Designing an antibody against a bacterial HigA antidote protein

How can an antibody grip a surface where charged side chains lie among oily ones? Covering hydrophobic groups is generally favorable, but taking water away from a charge is costly unless a polar partner replaces it. That is the problem at this site on a bacterial addiction module antidote protein of the HigA family.

Target sequence: MAMHNPPHPGSILREDVLPELDITVNQVAEQVGVNRVTLSRVINEHSGVSVEMALKLEAWYDQLGYKGGRAEHWLKMQLAHDLWQARQHAA

Starting antibody Fv: VH: QVQLQQSGPRLVRPSQTLSLTCAISGDSSIGGGYSWSWIRQSPSRGLEWLGRTNSKSSRRNYYAVSVKSRITVNPDTSRNQFTLQLNSVTPEDTALYYCARSEGLGFFVWYFQYWGQGTLVTVSS VL: QSALTQPASVSGSPGQSITISCTGTSSDIGEGEPVSWYQQHPDKAPKVLLYDDSERPSGVSSRFSGSKSGNTASLTISGLQAEDQADYHCSSFDLTMQWVFGGGTKLTVL

Folding the sequences together gives this model.
């Protein structure tokens, strides 16, 4: 593998995004428009980022006034993670 | 407001390790939620991003594929600086090296707002 | 060799408008990845002019504008001034989670 284990996009939220905002997971779930359990499963890497979640994250970035966080970026990260994981198990 | 001051040797011999330091001053610090990158520039390759370190709750480093086997970028929060180590250099690593602060929220770093002054490193015998 | 293609040079006269192109692939600019643009005067570090395709940071003149269509981003400089003579670099994020830069364009103001 030319690239090492790509991170799950939920870990990007947990490790790289949420710490910058100083708000609770409940507040994030409310802002994103999902229930807390759905968000929690994503940030703990028990569920992937779906198309619906990616679009909600994109809208959330817009609400906060940040550029970036496009749905395509979230989905590309999920694909990279899933493909690398699948290749490790198939080898 | 934010200043990045680079230091390190300007001549390195082939097969040795290139080491540079970027010290941060002003209204920003390592651990402030930003990402900190090394970028180099040469006539043949133009600008090349080499790698970055995150500084707050995550210590995940990201490196350019072209150098990932030879590069390490380390934060030093106690000295408010970060370093580049590039192992096993060849003359093709001769370049003007910059450090830069990456802007954006989380992994989505879209542009480099603050740059160091640049350090010309020559790799030759 | 850069991942993004820019013309090696462009020129214009004071008061004219010029456009610098930055052409990538379906895996970076063509996937809608945001583009940033940098101005670099001789012996100086690059300075960001535009990010997210067309957004100007505080302090950047409205004479600089950006657009993107398909695999190509464009920087337009209107009302050329002598101080605009510099190198211009584009940058984008590609599908392999890498930042890439164009080869640079030298702008001469005649």
């Amino acid at each position: 593998m030319a690239m090492h284990n790509p991170p799950h996009p939920g870990s990007i939220l947990r490790e790289d995004v949420l710490p910058e905002l100083d708000i609770t997971v409940n507040q994030v779930a409310e802002q994103v428009g999902v229930n807390r359990v759905t968000l929690s499963r994503v940030i703990n890497e028990h569920s992937g980022v779906s198309v619906e979640m990616a679009l909600k994250l994109e809208a959330w970035y817009d609400q906060l006034g940040y550029k970036g966080g496009r749905a395509e970026h979230w989905l590309k990260m999920q694909l990279a993670h899933d493909l690398w994981q699948a290749r490790q198990h198939a080898a | 407001q934010v200043q990045l001051q680079q230091s390190g040797p300007r001549l390195v011999r082939p097969s040795q390790t290139l080491s540079l330091t970027c010290a941060i001053s002003g209204d920003s610090s390592i651990g402030g939620g930003y990402s900190w990158s090394w970028i180099r520039q040469s006539p043949s390759r133009g600008l090349e991003w080499l790698g970055r370190t995150n500084s707050k709750s995550s210590r995940r480093n990201y490196y350019a594929v072209s150098v990932k086997s030879r590069i390490t970028v380390n934060p030093d929060t106690s000295r408010n600086q970060f370093t580049l180590q590039l192992n096993s250099v060849t003359p093709e690593d001769t370049a003007l090296y910059y450090c830069a602060r990456s802007e954006g929220l989380g992994f989505f770093v879209w542009y480099f707002q603050y740059w160091g002054q640049g350090t010309l490193v020559t790799v030759s015998s | 060799q850069s991942a993004l293609t820019q013309p090696a040079s462009v020129s214009g006269s004071p008061g004219q408008s010029i456009t610098i192109s930055c052409t990538g692939t379906s895996s970076d600019i063509g996937e809608g990845e945001p583009v940033s643009w940098y101005q670099q005067h001789p012996d100086k570090a690059p300075k960001v002019l535009l990010y997210d395709d067309s957004e100007r940071p505080s302090g950047v003149s409205s004479r600089f504008s950006g657009s993107k269509s398909g695999n190509t981003a464009s920087l337009t400089i209107s009302g050329l001034q002598a101080e605009d003579q510099a190198d211009y670099h584009c940058s984008s994020f590609d599908l392999t989670m890498q930042w890439v830069f164009g080869g640079g364009t030298k702008l001469t103001v005649l």

Every structure and binding effect here is computed, not measured. Antibody residues are marked VH or VL and numbered sequentially along each chain; unmarked residues belong to the target. Each round is compared with the baseline, the best design so far, and only an improvement is carried forward.

1. Is VL E31D + VL E55D an upgrade over the baseline? VL Glu31 grazes Lys76, and VL Glu55 has no lasting contact. Result: No, it is a predicted sideways move. VL Asp31 forms a salt bridge with Lys76, while VL Asp55 stays uninvolved. The new ion pair may only repay the cost of displacing water.

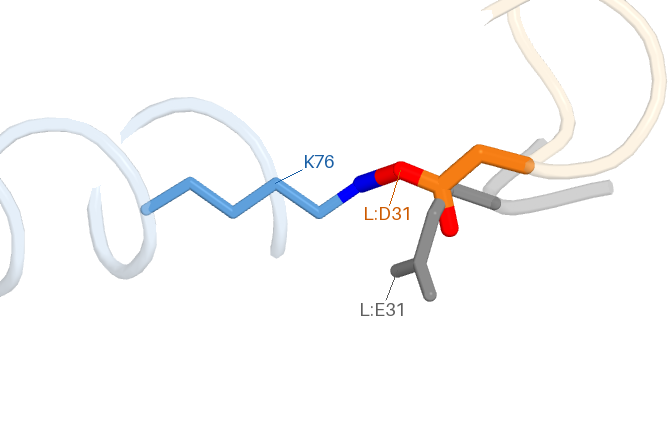
VL E31D is shown near Lys76, with the old side chain gray, the new one orange and the target blue. These views use one predicted model apiece and draw its polar contacts as dashes; only those that persist from model to model count as bonds in the text.

2. Is VL E33L a predicted gain-of-affinity substitution? VL Glu33 forms a salt bridge with Lys76. Result: Yes, computed affinity improves, and this becomes the baseline. VL Leu33 rests against His73, which also hydrogen-bonds to the VL Gly32 backbone. Farther away, VH Arg59 pairs with Glu15 and VL Met97 meets Ile12. A hydrophobic contact apparently suits this spot better than the charge pair.

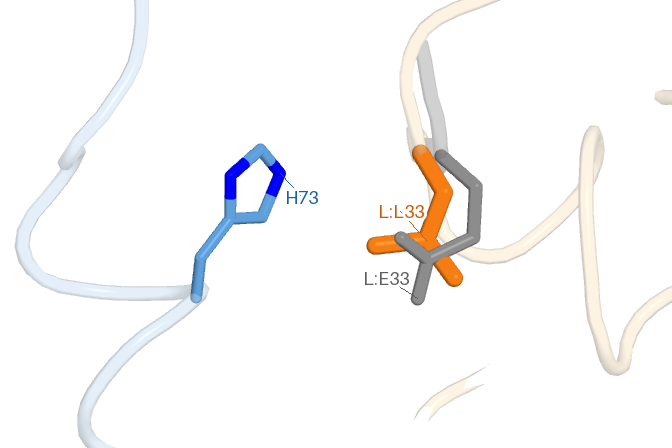
VL E33L is shown with His73, the old binder overlaid on the new pose.

3. Would the antibody be predicted to bind better or worse after VH G33N + VH V109S? VH Gly33 skims Glu20, and VH Val109 leans on Lys67. Result: Neither, modelled binding is similar. VH Asn33 hydrogen-bonds to the Glu20 backbone, and VH Ser109 still touches Lys67. VH Phe108 loses Tyr61, possibly offsetting the new bond.

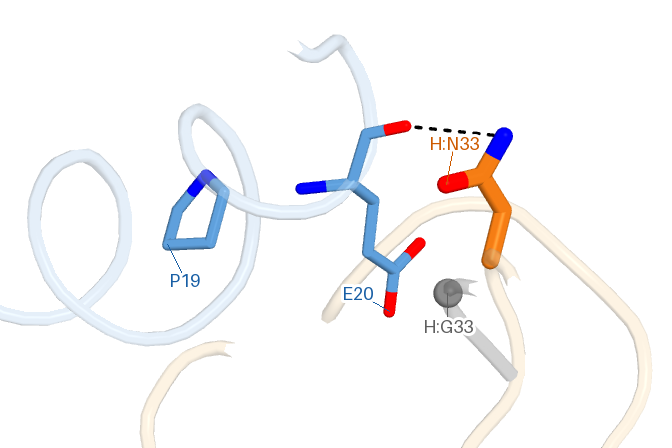
VH G33N is shown with Pro19 and Glu20, the old binder overlaid on the new pose.

4. What would you expect from VL P34Y + VL L95V? VL Pro34 in CDR-L1 has no regular partner, while VL Leu95 in CDR-L3 touches Met3, Lys76 and Met77. Result: Expect stronger binding, probably; both substitutions join the baseline. VL Tyr34 lies against Gly68 and Arg70, VL Val95 retains Lys76 and Met77, and the VL Ser26 backbone bonds to Lys76. The ring may add useful contact surface, but neither substitution can be credited alone.

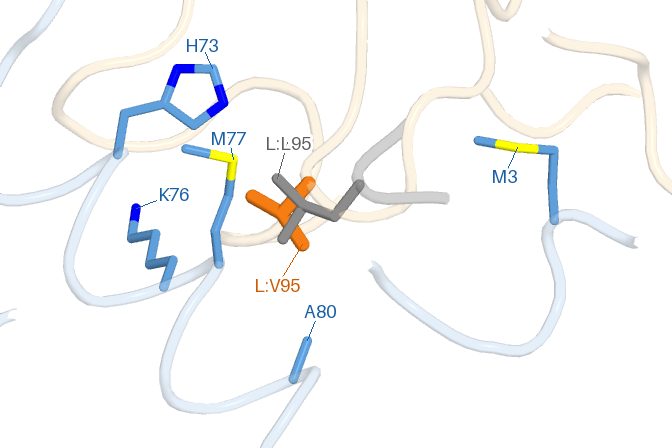
VL L95V is shown with Met3, His73, Lys76, Met77 and Ala80.

5. Is VH F107P an upgrade for modelled binding? VH Phe107 in CDR-H3 sits against Asp16. Result: No, it is a predicted downgrade. VH Pro107 touches Ile12 instead, and neighboring VH Phe108 loses Gly68. Proline's restricted backbone may fit this loop poorly.

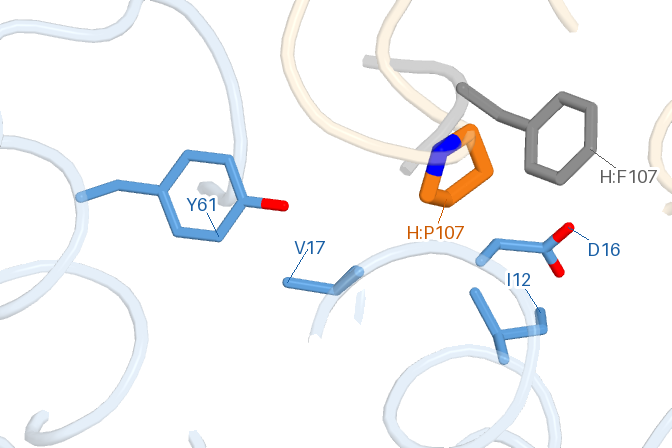
VH F107P is shown with Ile12, Asp16, Val17 and Tyr61.

6. Does VH V109A + VL G32I improve computed affinity? VH Val109 contacts Lys67, while VL Gly32 brushes Arg70, Glu72 and His73. Result: No, it reduces predicted affinity. Neither new residue holds a contact, VL Ser26 loses its bond to Lys76, and VH Phe108 loses Tyr61. A branched side chain replacing glycine may distort CDR-L1, though the two effects are not separated.

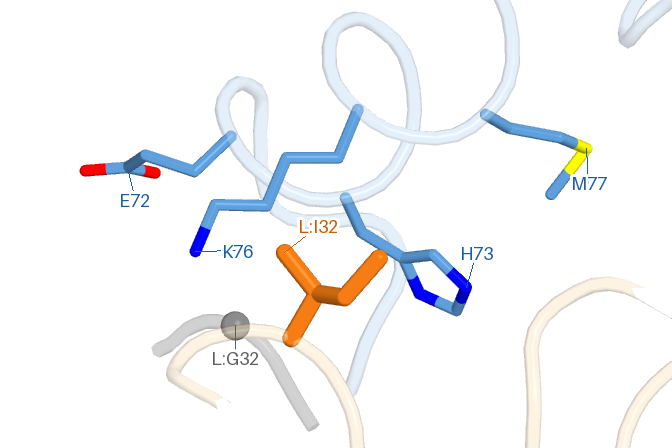
VL G32I is shown with Glu72, His73, Lys76 and Met77, the old binder overlaid on the new pose.

7. Would predicted binding be better or worse after VH R60L? VH Arg60 in CDR-H2 lies against Glu15. Result: Neither, it is computed to be similar. VH Leu60 keeps that contact, suggesting that the positive charge contributes little here.

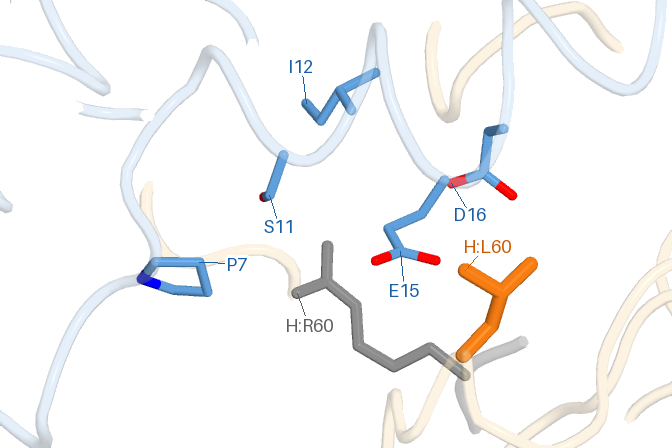
VH R60L is shown with Pro7, Ser11, Ile12, Glu15 and Asp16.

8. What would you expect from VH R59Q + VL L33Y? VH Arg59 forms a salt bridge with Glu15, and VL Leu33 touches His73. Result: Expect weaker binding, likely. VH Gln59 has no stable contact, and VL Tyr33 settles against Lys76 instead of His73. Losing the charge pair, the leucine's fit or both could be responsible.

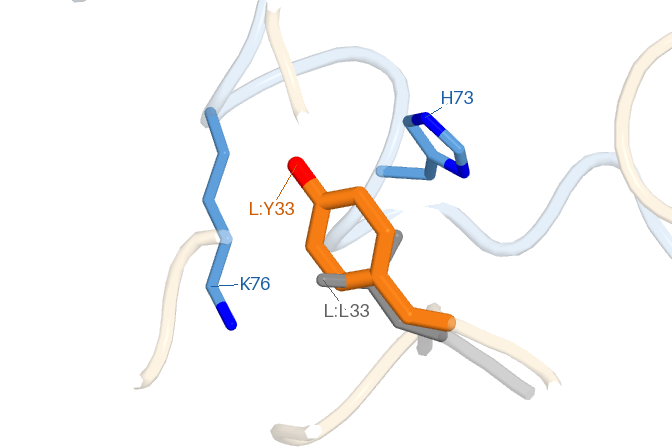
VL L33Y is shown with His73 and Lys76.

9. Is VH R59V + VL E31A an upgrade? VH Arg59 pairs with Glu15, while VL Glu31 lies against the like-charged Glu72 and bonds to Lys76 through its backbone. Result: No, the prediction is a downgrade. VH Val59 touches Pro19, VL Ala31 only grazes Lys76, and VL Ser26 loses its bond to that lysine. Any relief from repulsion seems outweighed by the lost polar contacts.

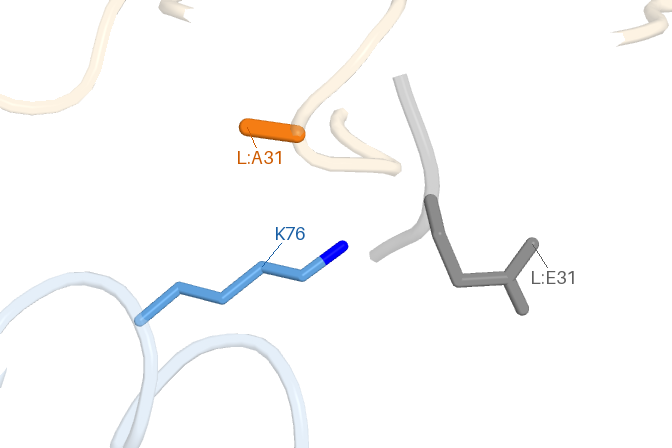
VL E31A is shown with Lys76, the old binder overlaid on the new pose.

10. Does VH R59Q + VL Q98S raise modelled affinity? VH Arg59 has its Glu15 salt bridge, and VL Gln98 just reaches Met3. Result: No, predicted affinity falls sharply. VH Gln59 only brushes Glu15, VL Ser98 holds no contact, and the antibody shifts on the target. The VH Arg52 salt bridge to Asp16 and the VL Ser26 bond to Lys76 also disappear. Losing several anchors together may explain the size of the drop.

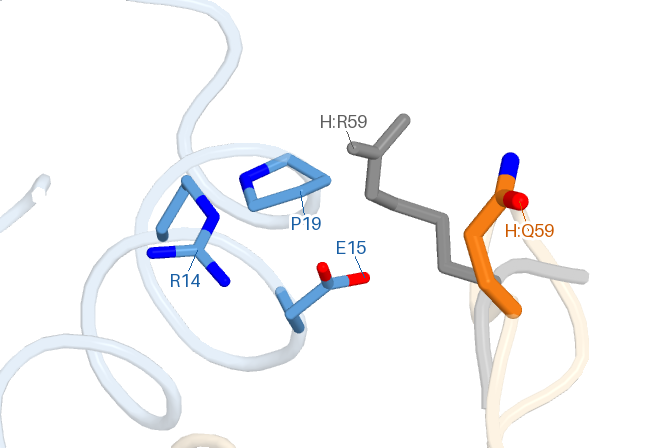
VH R59Q is shown with Arg14, Glu15 and Pro19.

11. Would the antibody be expected to bind better or worse after VH W110Y + VL E31D? VH Trp110 has no persistent contact, while VL Glu31 touches Glu72 and bonds to Lys76. Result: Worse, according to the prediction. VH Tyr110 also lacks a partner, and VL Asp31 keeps the backbone bond but leaves Glu72. VL Tyr34 even gains hydrogen bonds to the Gly69 and Arg70 backbones, so the contacts do not readily explain the decline.

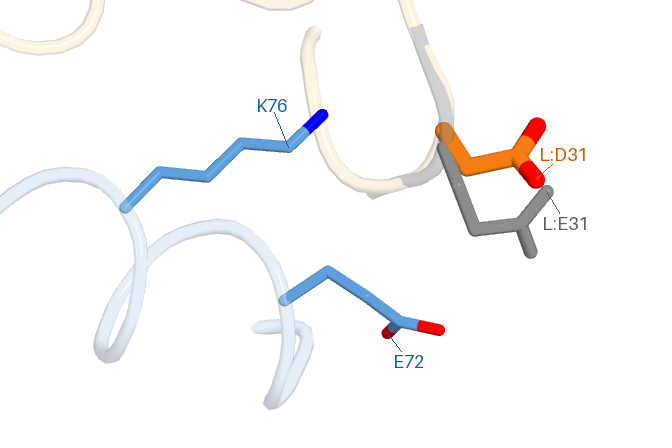
VL E31D is shown with Glu72 and Lys76.

12. What would you expect from VH K56L + VH R60N? In CDR-H2, VH Lys56 skims Pro19 and Glu20, and VH Arg60 touches Glu15. Result: Expect weaker binding, likely. VH Leu56 meets Pro19, and VH Asn60 hydrogen-bonds to Asp16 and the Glu15 backbone. However, VH Tyr62 loses its bond to Asp16, and VH Leu105 loses Val17 and its backbone bond to Tyr61. The local gains may come at the expense of fit elsewhere.

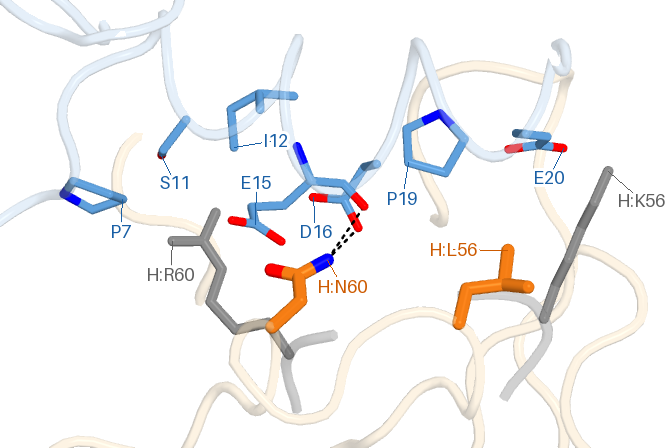
VH K56L + VH R60N is shown with Pro7, Ser11, Ile12, Glu15, Asp16, Pro19 and Glu20.

13. Is VL E31A + VL T96N an upgrade over the baseline? VL Glu31 contacts Glu72 and Lys76, and VL Thr96 lightly touches Met3. Result: No, it is a large predicted downgrade. VL Ala31 disengages, VL Asn96 meets His4, and the antibody moves, parting VL Leu33 from His73 and VL Ser26 from Lys76. A loosened CDR-L1 is a plausible cause.

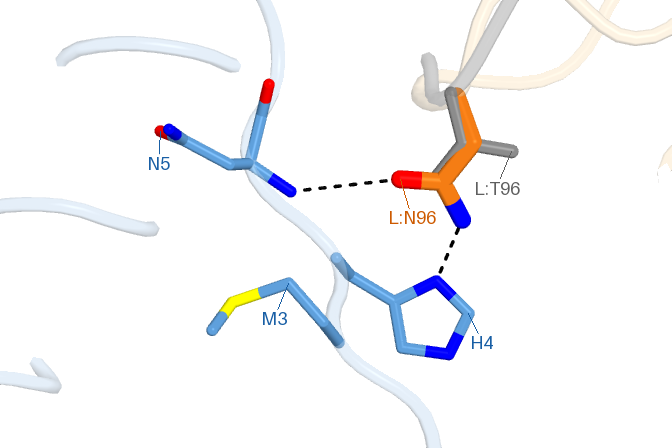
VL T96N is shown with Met3, His4 and Asn5, the old binder overlaid on the new pose.

14. Is VL V95I a predicted gain-of-affinity substitution? VL Val95 nestles against Lys76 and Met77. Result: No, it lowers computed affinity. VL Ile95 keeps only Lys76, while VH Phe107 trades Asp16 for Met77. The extra carbon probably fits less well against this helix.

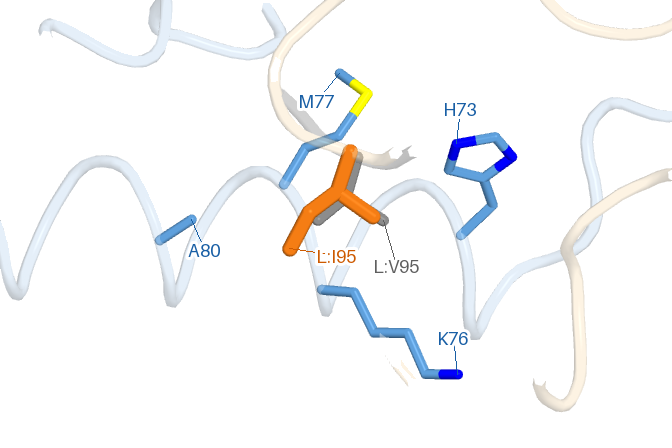
VL V95I is shown with His73, Lys76, Met77 and Ala80.

15. Would predicted binding be better or worse after VH F107G + VH V109L? These CDR-H3 residues touch Asp16 and Lys67, respectively. Result: Better, as modelled, and both enter the baseline. VH Gly107 only grazes Ile12 and Asp16, and VH Leu109 has no lasting contact. VL Val95 gains Met3 and VL Thr96 gains Pro6, but the VH Arg52 salt bridge to Asp16 is among several losses. Glycine may let the loop settle where proline could not, but the contacts give no clear explanation and neither substitution is tested alone.

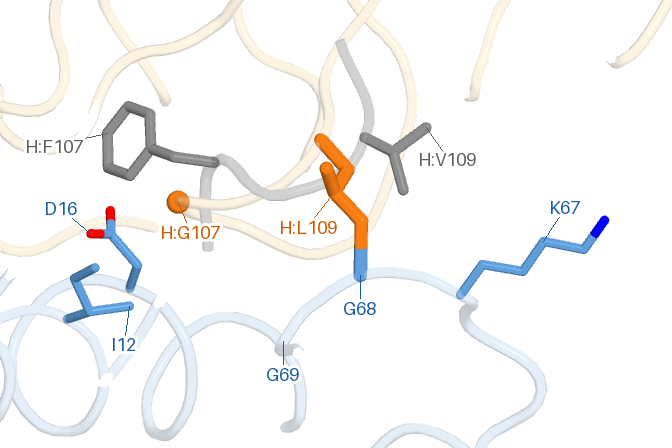
VH F107G + VH V109L is shown with Ile12, Asp16, Lys67, Gly68 and Gly69.

16. What would you expect from VH R59Q + VL T96N? VH Arg59 now only brushes Glu15, and VL Thr96 rests against Met3 and Pro6. Result: Expect roughly unchanged binding, so the baseline stays. Both replacements preserve those contacts. Glutamine is probably tolerated because VH Arg59 no longer has a salt bridge to lose.

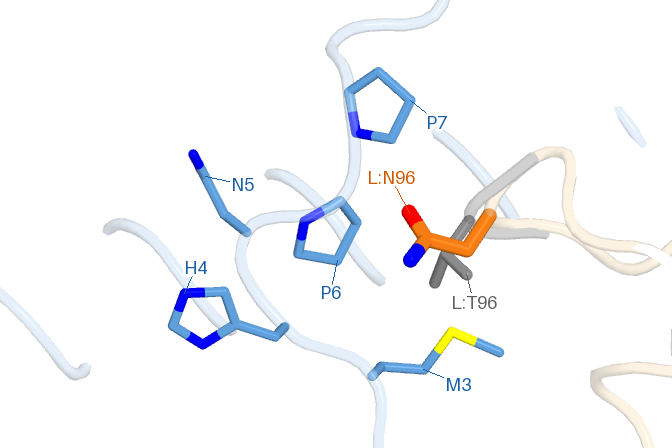
VL T96N is shown with Met3, His4, Asn5, Pro6 and Pro7.

The best design comes from round 15 and carries VH F107G + VH V109L + VL E33L + VL P34Y + VL L95V. It is predicted to bind far better than the start, with moderate confidence in the modelled interface.

Final sequence: VH: QVQLQQSGPRLVRPSQTLSLTCAISGDSSIGGGYSWSWIRQSPSRGLEWLGRTNSKSSRRNYYAVSVKSRITVNPDTSRNQFTLQLNSVTPEDTALYYCARSEGLGGFLWYFQYWGQGTLVTVSS VL: QSALTQPASVSGSPGQSITISCTGTSSDIGEGLYVSWYQQHPDKAPKVLLYDDSERPSGVSSRFSGSKSGNTASLTISGLQAEDQADYHCSSFDVTMQWVFGGGTKLTVL

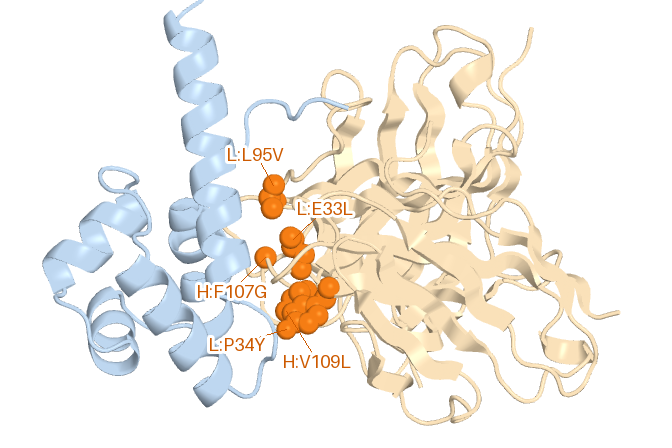
The final complex shows the target in pale blue, the antibody in pale orange and the substituted side chains as orange spheres.

What does this target want from a binder? The predictions favor a hydrophobic center. VH Phe108 sits among Ile12, Tyr61, Gly69, His73 and Trp74, and VH Leu105 lies against Glu20, Tyr61 and Tyr66, though neither position is varied. VL Leu33 on His73 is the one improvement traced to a single substitution. Compact VL Val95 against Lys76 and Met77 is favored together with aromatic VL Tyr34 beside Arg70, as is flexible VH Gly107 together with VH Leu109. VL Thr96 and VL Met97 cover residues near the target's N terminus.

Around this center, the predictions favor hydrogen bonds: VH Ser57 and VH Tyr62 to Asp16, and the VL Ser26 and VL Glu31 backbones to Lys76. They argue against proline at VH 107 and isoleucine at VL 95. Less certainly, because the substitutions come in pairs, they disfavor bulk at VL 32, tyrosine at VL 33, alanine at VL 31, and removing VH Arg59 while it forms a salt bridge with Glu15.